# Designing a minibinder against a 2Fe-2S ferredoxin

A loop tryptophan is the most distinctive residue at this site on the target, a 2Fe-2S ferredoxin from Alphaproteobacteria. Polar loop residues surround it, and a patch of leucine and alanine lies nearby. Every structure and binding effect described here is a computed prediction rather than a measurement.

Target sequence: METRLQDGRAEKGAVKRNPLPAPGTPLCALDEIDDPGAKGLTLGTAASHLDIFLVRKDGAVYAYLNLCPHAATRLDNWPDRFLTQDERHILCGNHAALFRIEDGFCTSGPCAGKSLERVPVEVRDGVVRIAENSPERG

Starting binder, 73 residues: PSPREELFGRLMDELAELYPERGELSPEEEELMEEANGYLRPDNEENESEERRARRLEVEAEVREWLRRMEAR

In silico complex, binder last:
């Protein structure tokens, strides 16, 4: 918000989204998520909350904002339902869009070519936690 | 998963498979998707009116019939 916007005061004051919790923040136990499987979470405070979801597949966990790039809606119409029946893709239940689990890239549907926004996570001691942000996010 | 959740999931999977083949959904399919999003939800059945229940059952039947046709292709 403020560092590179030195001036002019010149800043765009709008925050894109509510901030993630600090790195290291525990999200859930790994065994709360089937493999493959998914789980939705709401993070933050009542005044500054953020909806995300986790996908576990082949021993890895991926995390994304729960915000479909097509229409700015949640992906899930049913609790924790984020995957296709064959569990090979992330599915937006509002518009039948498919996303790759490993990088969130939309391969099918009205938002093909767009991507989910990744949330950095890691698994440590059987717990999924917020990880350090990548400095290369633009 | 409840039968309603399973039905919703089957519908969305099949609709999603059509995009690589066709590039778009038909008007009938778009309408079916919208009706499913409106009626195939985790609703509290104790609060559902008779009119809403009747419409939901119609939507469920339409989805099942559409899926049957797609699986037979």
């Amino acid at each position: 918000m403020e560092t590179r916007l030195q001036d002019g005061r010149a800043e765009k004051g709008a925050v894109k989204r509510n901030p993630l919790p600090a790195p290291g923040t525990p999200l859930c136990a790994l065994d709360e998520i089937d493999d493959p499987g998914a789980k939705g979470l709401t993070l933050g405070t009542a005044a500054s909350h953020l909806d995300i979801f986790l996908v576990r597949k082949d021993g890895a966990v991926y995390a994304y904002l729960n915000l479909c790039p097509h229409a700015a809606t949640r992906l899930d119409n049913w609790p924790d339902r984020f995957l296709t029946q064959d569990e090979r893709h992330i599915l937006c239940g509002n518009h039948a869009a498919l996303f790759r689990i490993e990088d969130g890239f939309c391969t099918s549907g009205p938002c093909a070519g767009k991507s989910l926004e990744r949330v950095p996570v890691e698994v440590r001691d059987g717990v999924v936690r917020i990880a350090e942000n990548s400095p290369e996010r633009g | 998963p409840s039968p309603r959740e399973e039905l919703f999931g089957r519908l969305m999977d099949e609709l999603a498979e059509l995009y690589p083949e066709r590039g778009e959904l038909s008007p009938e399919e778009e309408e079916l998707m919208e009706e499913a999003n409106g009626y195939l939800r985790p609703d509290n059945e104790e609060n559902e009116s008779e009119e809403r229940r009747a419409r939901r059952l119609e939507v469920e039947a339409e989805v099942r019939e559409w899926l049957r046709r797609m699986e037979a292709r």

The binder lays helix 1 across the site, while helix 2, the following loop and helix 3 add contacts with target Asn77, Trp78 and His95. Each round mutates the running best, initially the starting binder.

## Round 1: G9T and R41I

Binder Gly9 in helix 1 grazes target Arg81 and Gln85, and binder Arg41 in the loop brushes target Trp78. The pair is predicted to destabilize the complex. Thr9 meets target Gln85 and Ile41 meets Asn77, but binder Arg4 and Leu40 lose their Trp78 contacts, which may outweigh the gains.

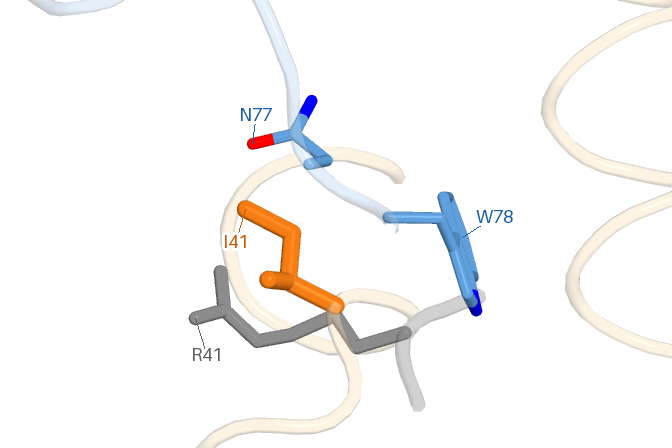
R41I beside target Asn77 and Trp78, with the old side chain gray, the new one orange and target residues blue. In every panel, a dashed line is a polar contact in that particular model; a bond that most other predictions lack is treated as absent in the text.

## Round 2: F8N and R41F

Binder Phe8 in helix 1 rests against target Asn77, Trp78 and Gly93, while Arg41 only skims Trp78. The modelled interaction gets weaker. Both replacements hardly reach Trp78, so losing the ring at position 8 is a plausible cost.

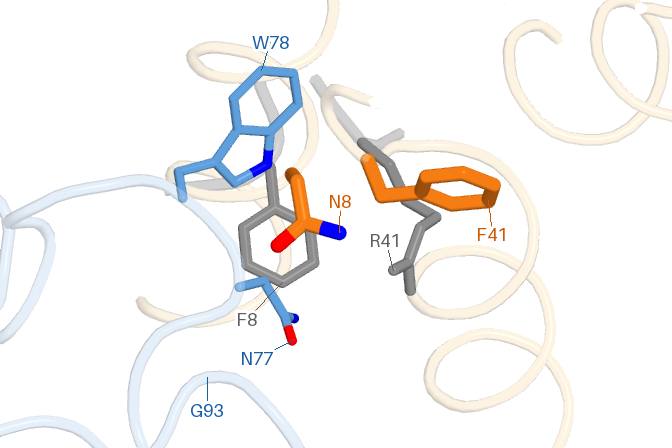
F8N and R41F with target Asn77, Trp78 and Gly93.

## Round 3: S2I and P42V

Ser2, near the binder's N terminus, brushes target Trp78, and Pro42 in helix 3 lies against it. This variant comes out far behind in the prediction. It has no reliable bound arrangement, so contacts cannot tell us why.

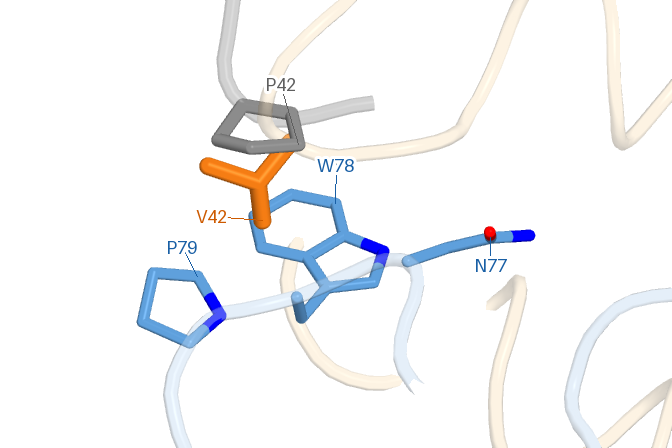
P42V overlaid on the earlier design's pose, with target Asn77, Trp78 and Pro79.

## Round 4: R41F and P42S

Both binder residues border target Trp78, Arg41 loosely and Pro42 closely. The mutations are predicted to destabilize the complex. Phe41 contacts target Asn77 and Trp78, but Ser42 disengages and helix 1 trades several contacts, losing the one between Arg4 and Trp78. The new ring apparently cannot make up for this.

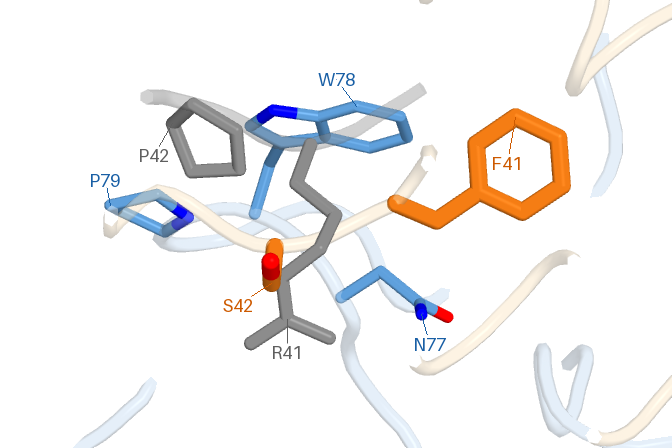
R41F and P42S with target Asn77, Trp78 and Pro79.

## Round 5: F8W and L40F

Binder Phe8 touches target Asn77, Trp78 and Gly93, and the backbone of loop residue Leu40 hydrogen-bonds to Trp78. The prediction is essentially unchanged, and neither mutation is kept. Trp8 retains the Asn77 and Trp78 contacts and bonds to Gly93's backbone, while Phe40 leans on Trp78 and bonds through its backbone to Asn77. Position 8 seems to accept a larger aromatic.

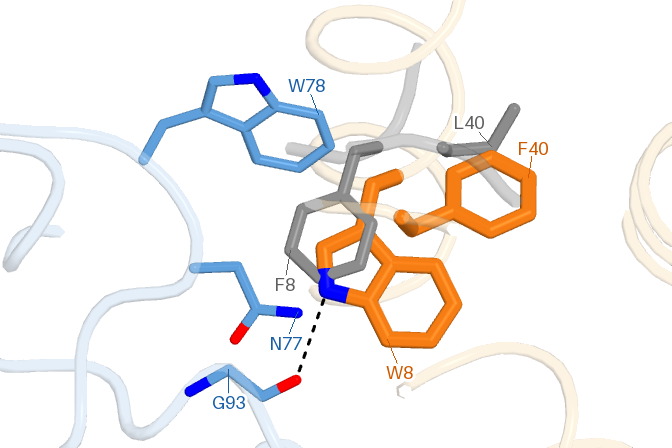
F8W and L40F with target Asn77, Trp78 and Gly93.

## Round 6: E5D and N37M

Binder Glu5 in helix 1 lies along target Trp78 and forms a salt bridge with Arg81. Asn37 in helix 2 hydrogen-bonds to target Asn77. The modelled interaction gets much weaker, with no dependable placement of the binder. A shorter acid may miss Arg81, and methionine cannot reproduce the amide's bond, but either mutation could be responsible.

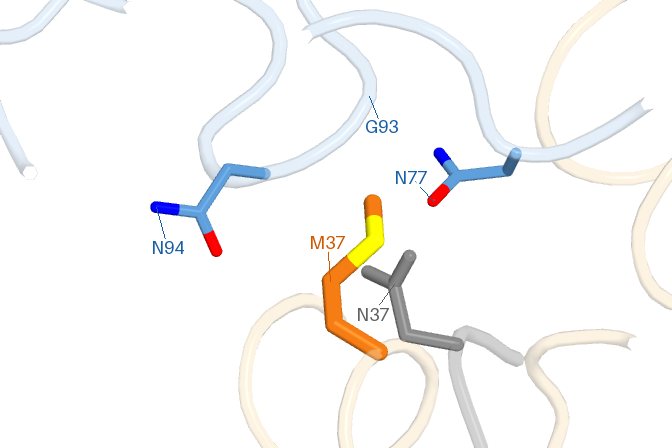
N37M with target Asn77, Gly93 and Asn94.

## Round 7: P20I and M33Q

Binder Pro20, late in helix 1, touches target Ser108, and Met33 in helix 2 rests on target His95. The pair is predicted to destabilize the complex severely. No trustworthy pose emerges, so blaming the more polar side chain beside His95 is only a guess.

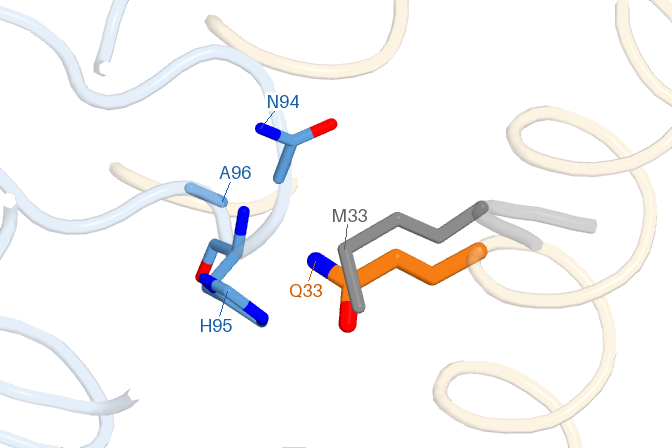
M33Q with target Asn94, His95 and Ala96.

## Round 8: E5K and M12V

Binder Glu5 pairs with target Arg81, while Met12 in helix 1 covers target Leu91 and Gly93. The variant comes out behind in the prediction. Lys5 still touches Trp78 and Arg81 but loses the salt bridge, and Val12 swaps Gly93 for target Ala96. Placing two positive charges together is a likely penalty.

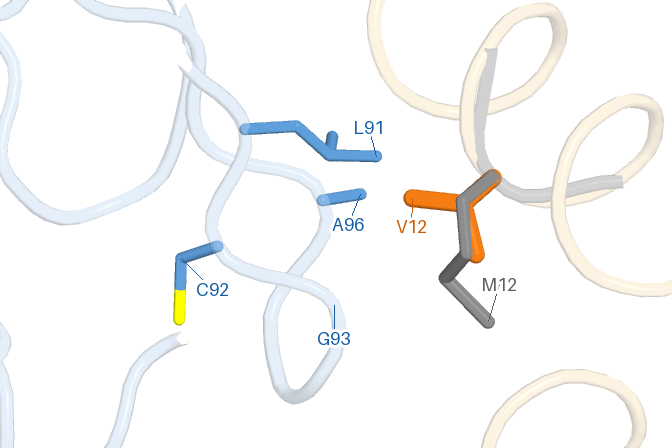
M12V with target Leu91, Cys92, Gly93 and Ala96.

## Round 9: P20V and V63I

Binder Pro20 sits against target Ser108, whereas Val63 in helix 4 has no lasting target contact. These mutations are predicted to stabilize the complex, and both enter the running best. Val20 only grazes target Leu98 and Ser108, and Ile63 stays off the interface, so contacts do not explain the gain. Since valine resembles isoleucine, suspicion for round 7 shifts somewhat toward M33Q.

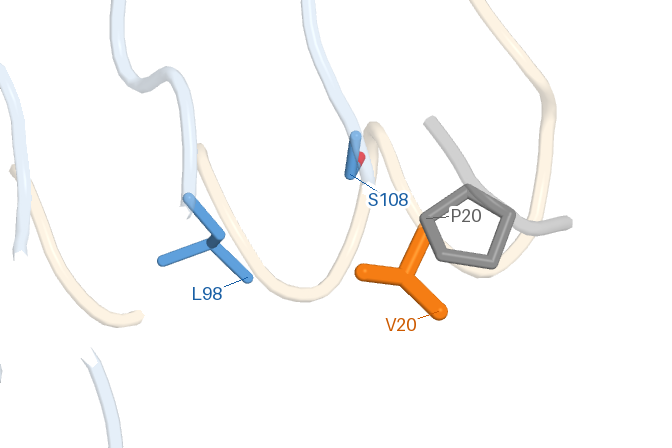
P20V with target Leu98 and Ser108.

## Round 10: R10W and R41H

Binder Arg10 in helix 1 skims target Gln85, and Arg41 now hydrogen-bonds to target Asn77. The modelled interaction gets weaker. Trp10 settles against Gln85, and His41 touches Asn77 and bonds to its backbone. With no obvious loss of contact, the cause is unclear.

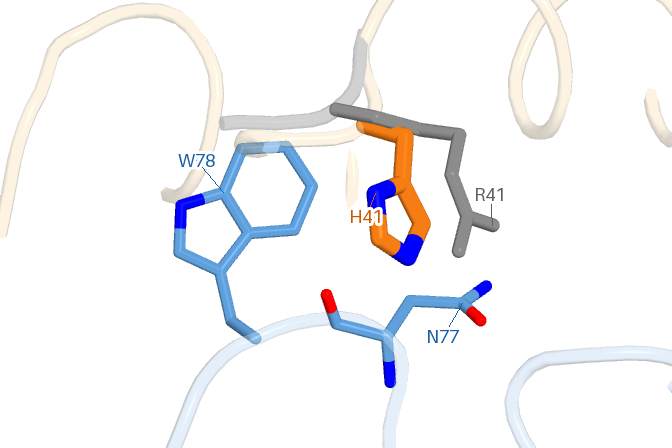
R41H with target Asn77 and Trp78.

## Round 11: L40F and R41F

In the binder's loop, Leu40 lightly touches target Trp78, and Arg41 bonds to target Asn77. This pair comes out behind in the prediction. Phe40 finds no stable partner and Phe41 merely brushes Trp78, suggesting that a polar bond is surrendered for little packing.

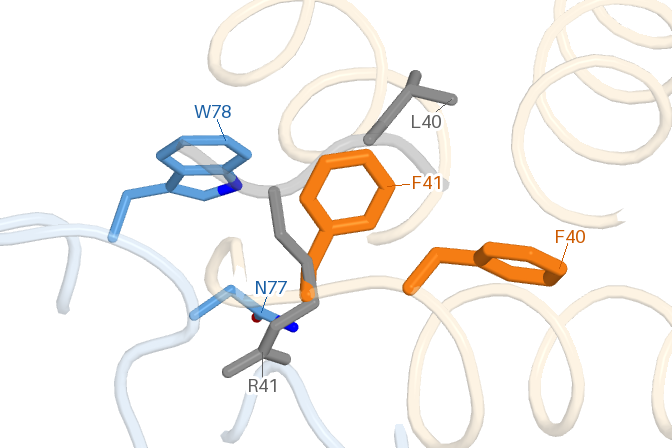
L40F and R41F with target Asn77 and Trp78.

## Round 12: G9I and D13L

Binder Gly9 grazes target Gln85. Asp13, one helical turn along, contacts target Thr84 and Gln85 and bonds to the latter's backbone. The mutations are predicted to destabilize the complex greatly, leaving the binder's position uncertain. Leucine cannot make that side-chain bond, and β-branched isoleucine may fit poorly.

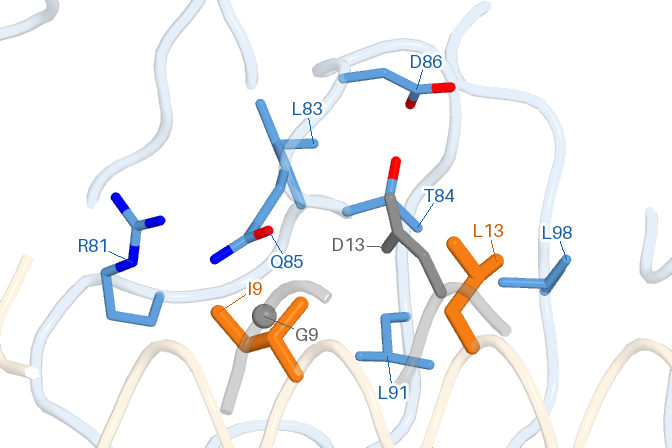
G9I and D13L with target residues including Arg81, Thr84, Gln85 and Asp86.

## Round 13: G38R and E50G

Neither binder Gly38 in helix 2 nor Glu50 in helix 4 consistently touches the target. The modelled interaction gets stronger, and both mutations are carried forward. The new residues make no regular contact either. An effect on the binder's own fold is possible, but the interface offers no explanation.

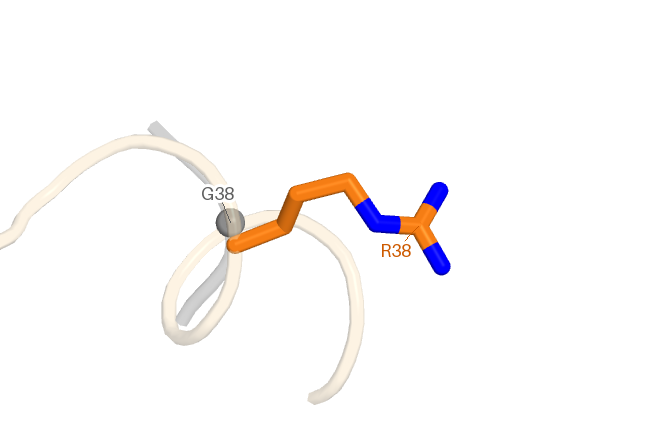
G38R, with no target residue near enough to draw.

## Round 14: E6D and R10K

Binder Glu6 and Arg10, both in helix 1, just reach target Gln85. The variant comes out behind in the prediction. Charges and glancing contacts are preserved, so the reason may lie elsewhere, perhaps in aspartate's lower helix propensity.

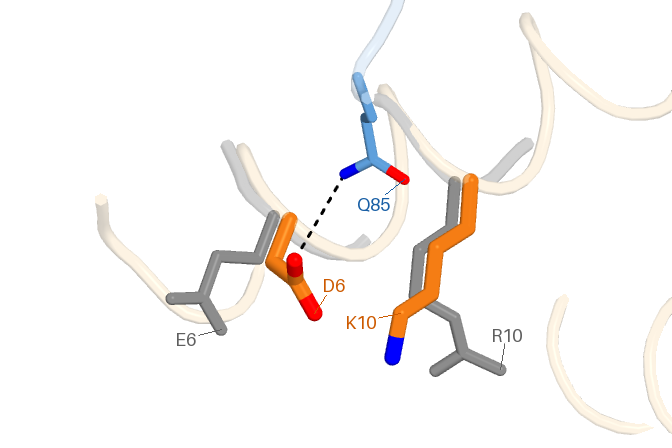
E6D and R10K with target Gln85.

## Round 15: S2K and N37K

Binder Ser2 brushes target Trp78, and Asn37 bonds to target Asn77 and the Gly93 backbone. The prediction comes out about level, so the running best stands. Lys2 is disengaged, and binder Arg4 and Leu40 lose their Trp78 contacts. Lys37 touches target Asn94 and bonds to its backbone, which may compensate.

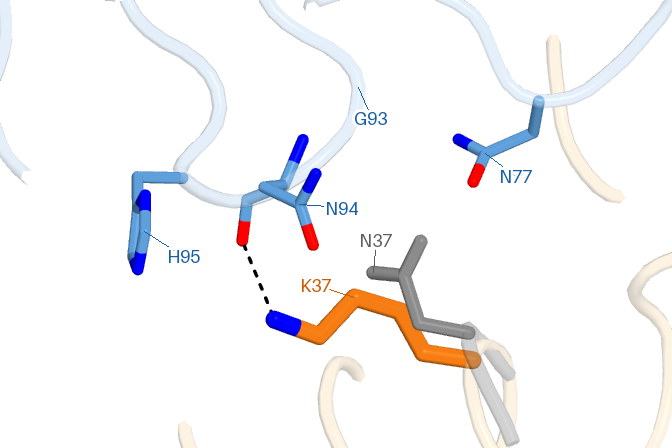
N37K with target Asn77, Gly93, Asn94 and His95.

## Round 16: G9M and W66F

Binder Gly9 scarcely reaches target Gln85, and Trp66 in helix 4 is off the interface. This pair comes out ahead in the prediction and joins the running best. Met9 lies against target Arg81 and Gln85, binder Asp13 gains another hydrogen bond to Gln85, and Phe66 remains uninvolved. Flexible methionine plausibly fills the space glycine leaves, though W66F may contribute.

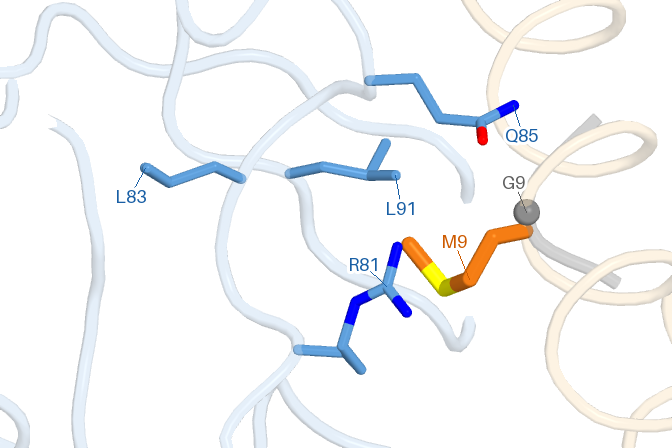
G9M with target Arg81, Leu83, Gln85 and Leu91.

## Round 17: M9F and M12L

Binder Met9 contacts target Arg81 and Gln85, while Met12 now covers target Gly93 and Ala96. The modelled interaction holds about steady, and neither mutation is kept. Phe9 additionally reaches target Trp78 and Leu91, and Leu12 keeps methionine's partners. Touching more residues apparently adds little here.

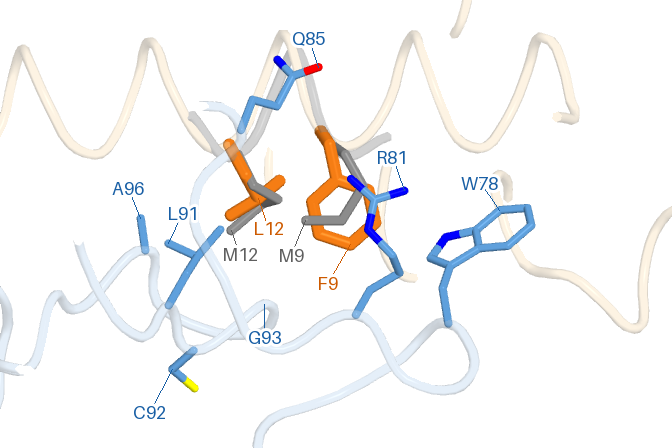
M9F and M12L with target residues including Trp78, Arg81, Gln85, Leu91 and Ala96.

## What this target wants

The overall best is the round 16 design, which carries G9M, P20V, G38R, E50G, V63I and W66F. It comes out far ahead of the start in the prediction, with a confidently modelled interface.

Final sequence: PSPREELFMRLMDELAELYVERGELSPEEEELMEEANRYLRPDNEENESGERRARRLEVEAEIREFLRRMEAR

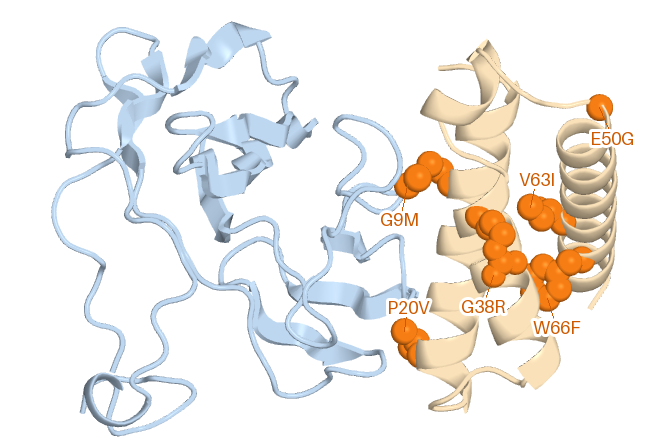
The final complex, with the target pale blue, the binder pale orange and side chains that differ from the start as orange spheres.

Because mutations come in pairs, preferences at single positions are inferences. The predictions favor surrounding target Trp78 with binder Arg4, Glu5, an aromatic at 8, the Leu40 backbone and Pro42, with Glu5 also pairing with target Arg81.

Further along helix 1, they favor methionine or phenylalanine at 9, methionine or leucine at 12, and Asp13 bonding to target Gln85. Binder Ala16 and Tyr19, never varied, cover target Ala96, Leu98, Gly109 and Pro110. In helix 2, they favor keeping Met33 against target His95 and a hydrogen-bond donor at 37.

The changes to avoid, according to these predictions, are shortening Glu5 or reversing its charge, removing the ring at 8, putting β-branched residues at 9 or 12, making 13 or 37 hydrophobic, and replacing Arg41 or Pro42.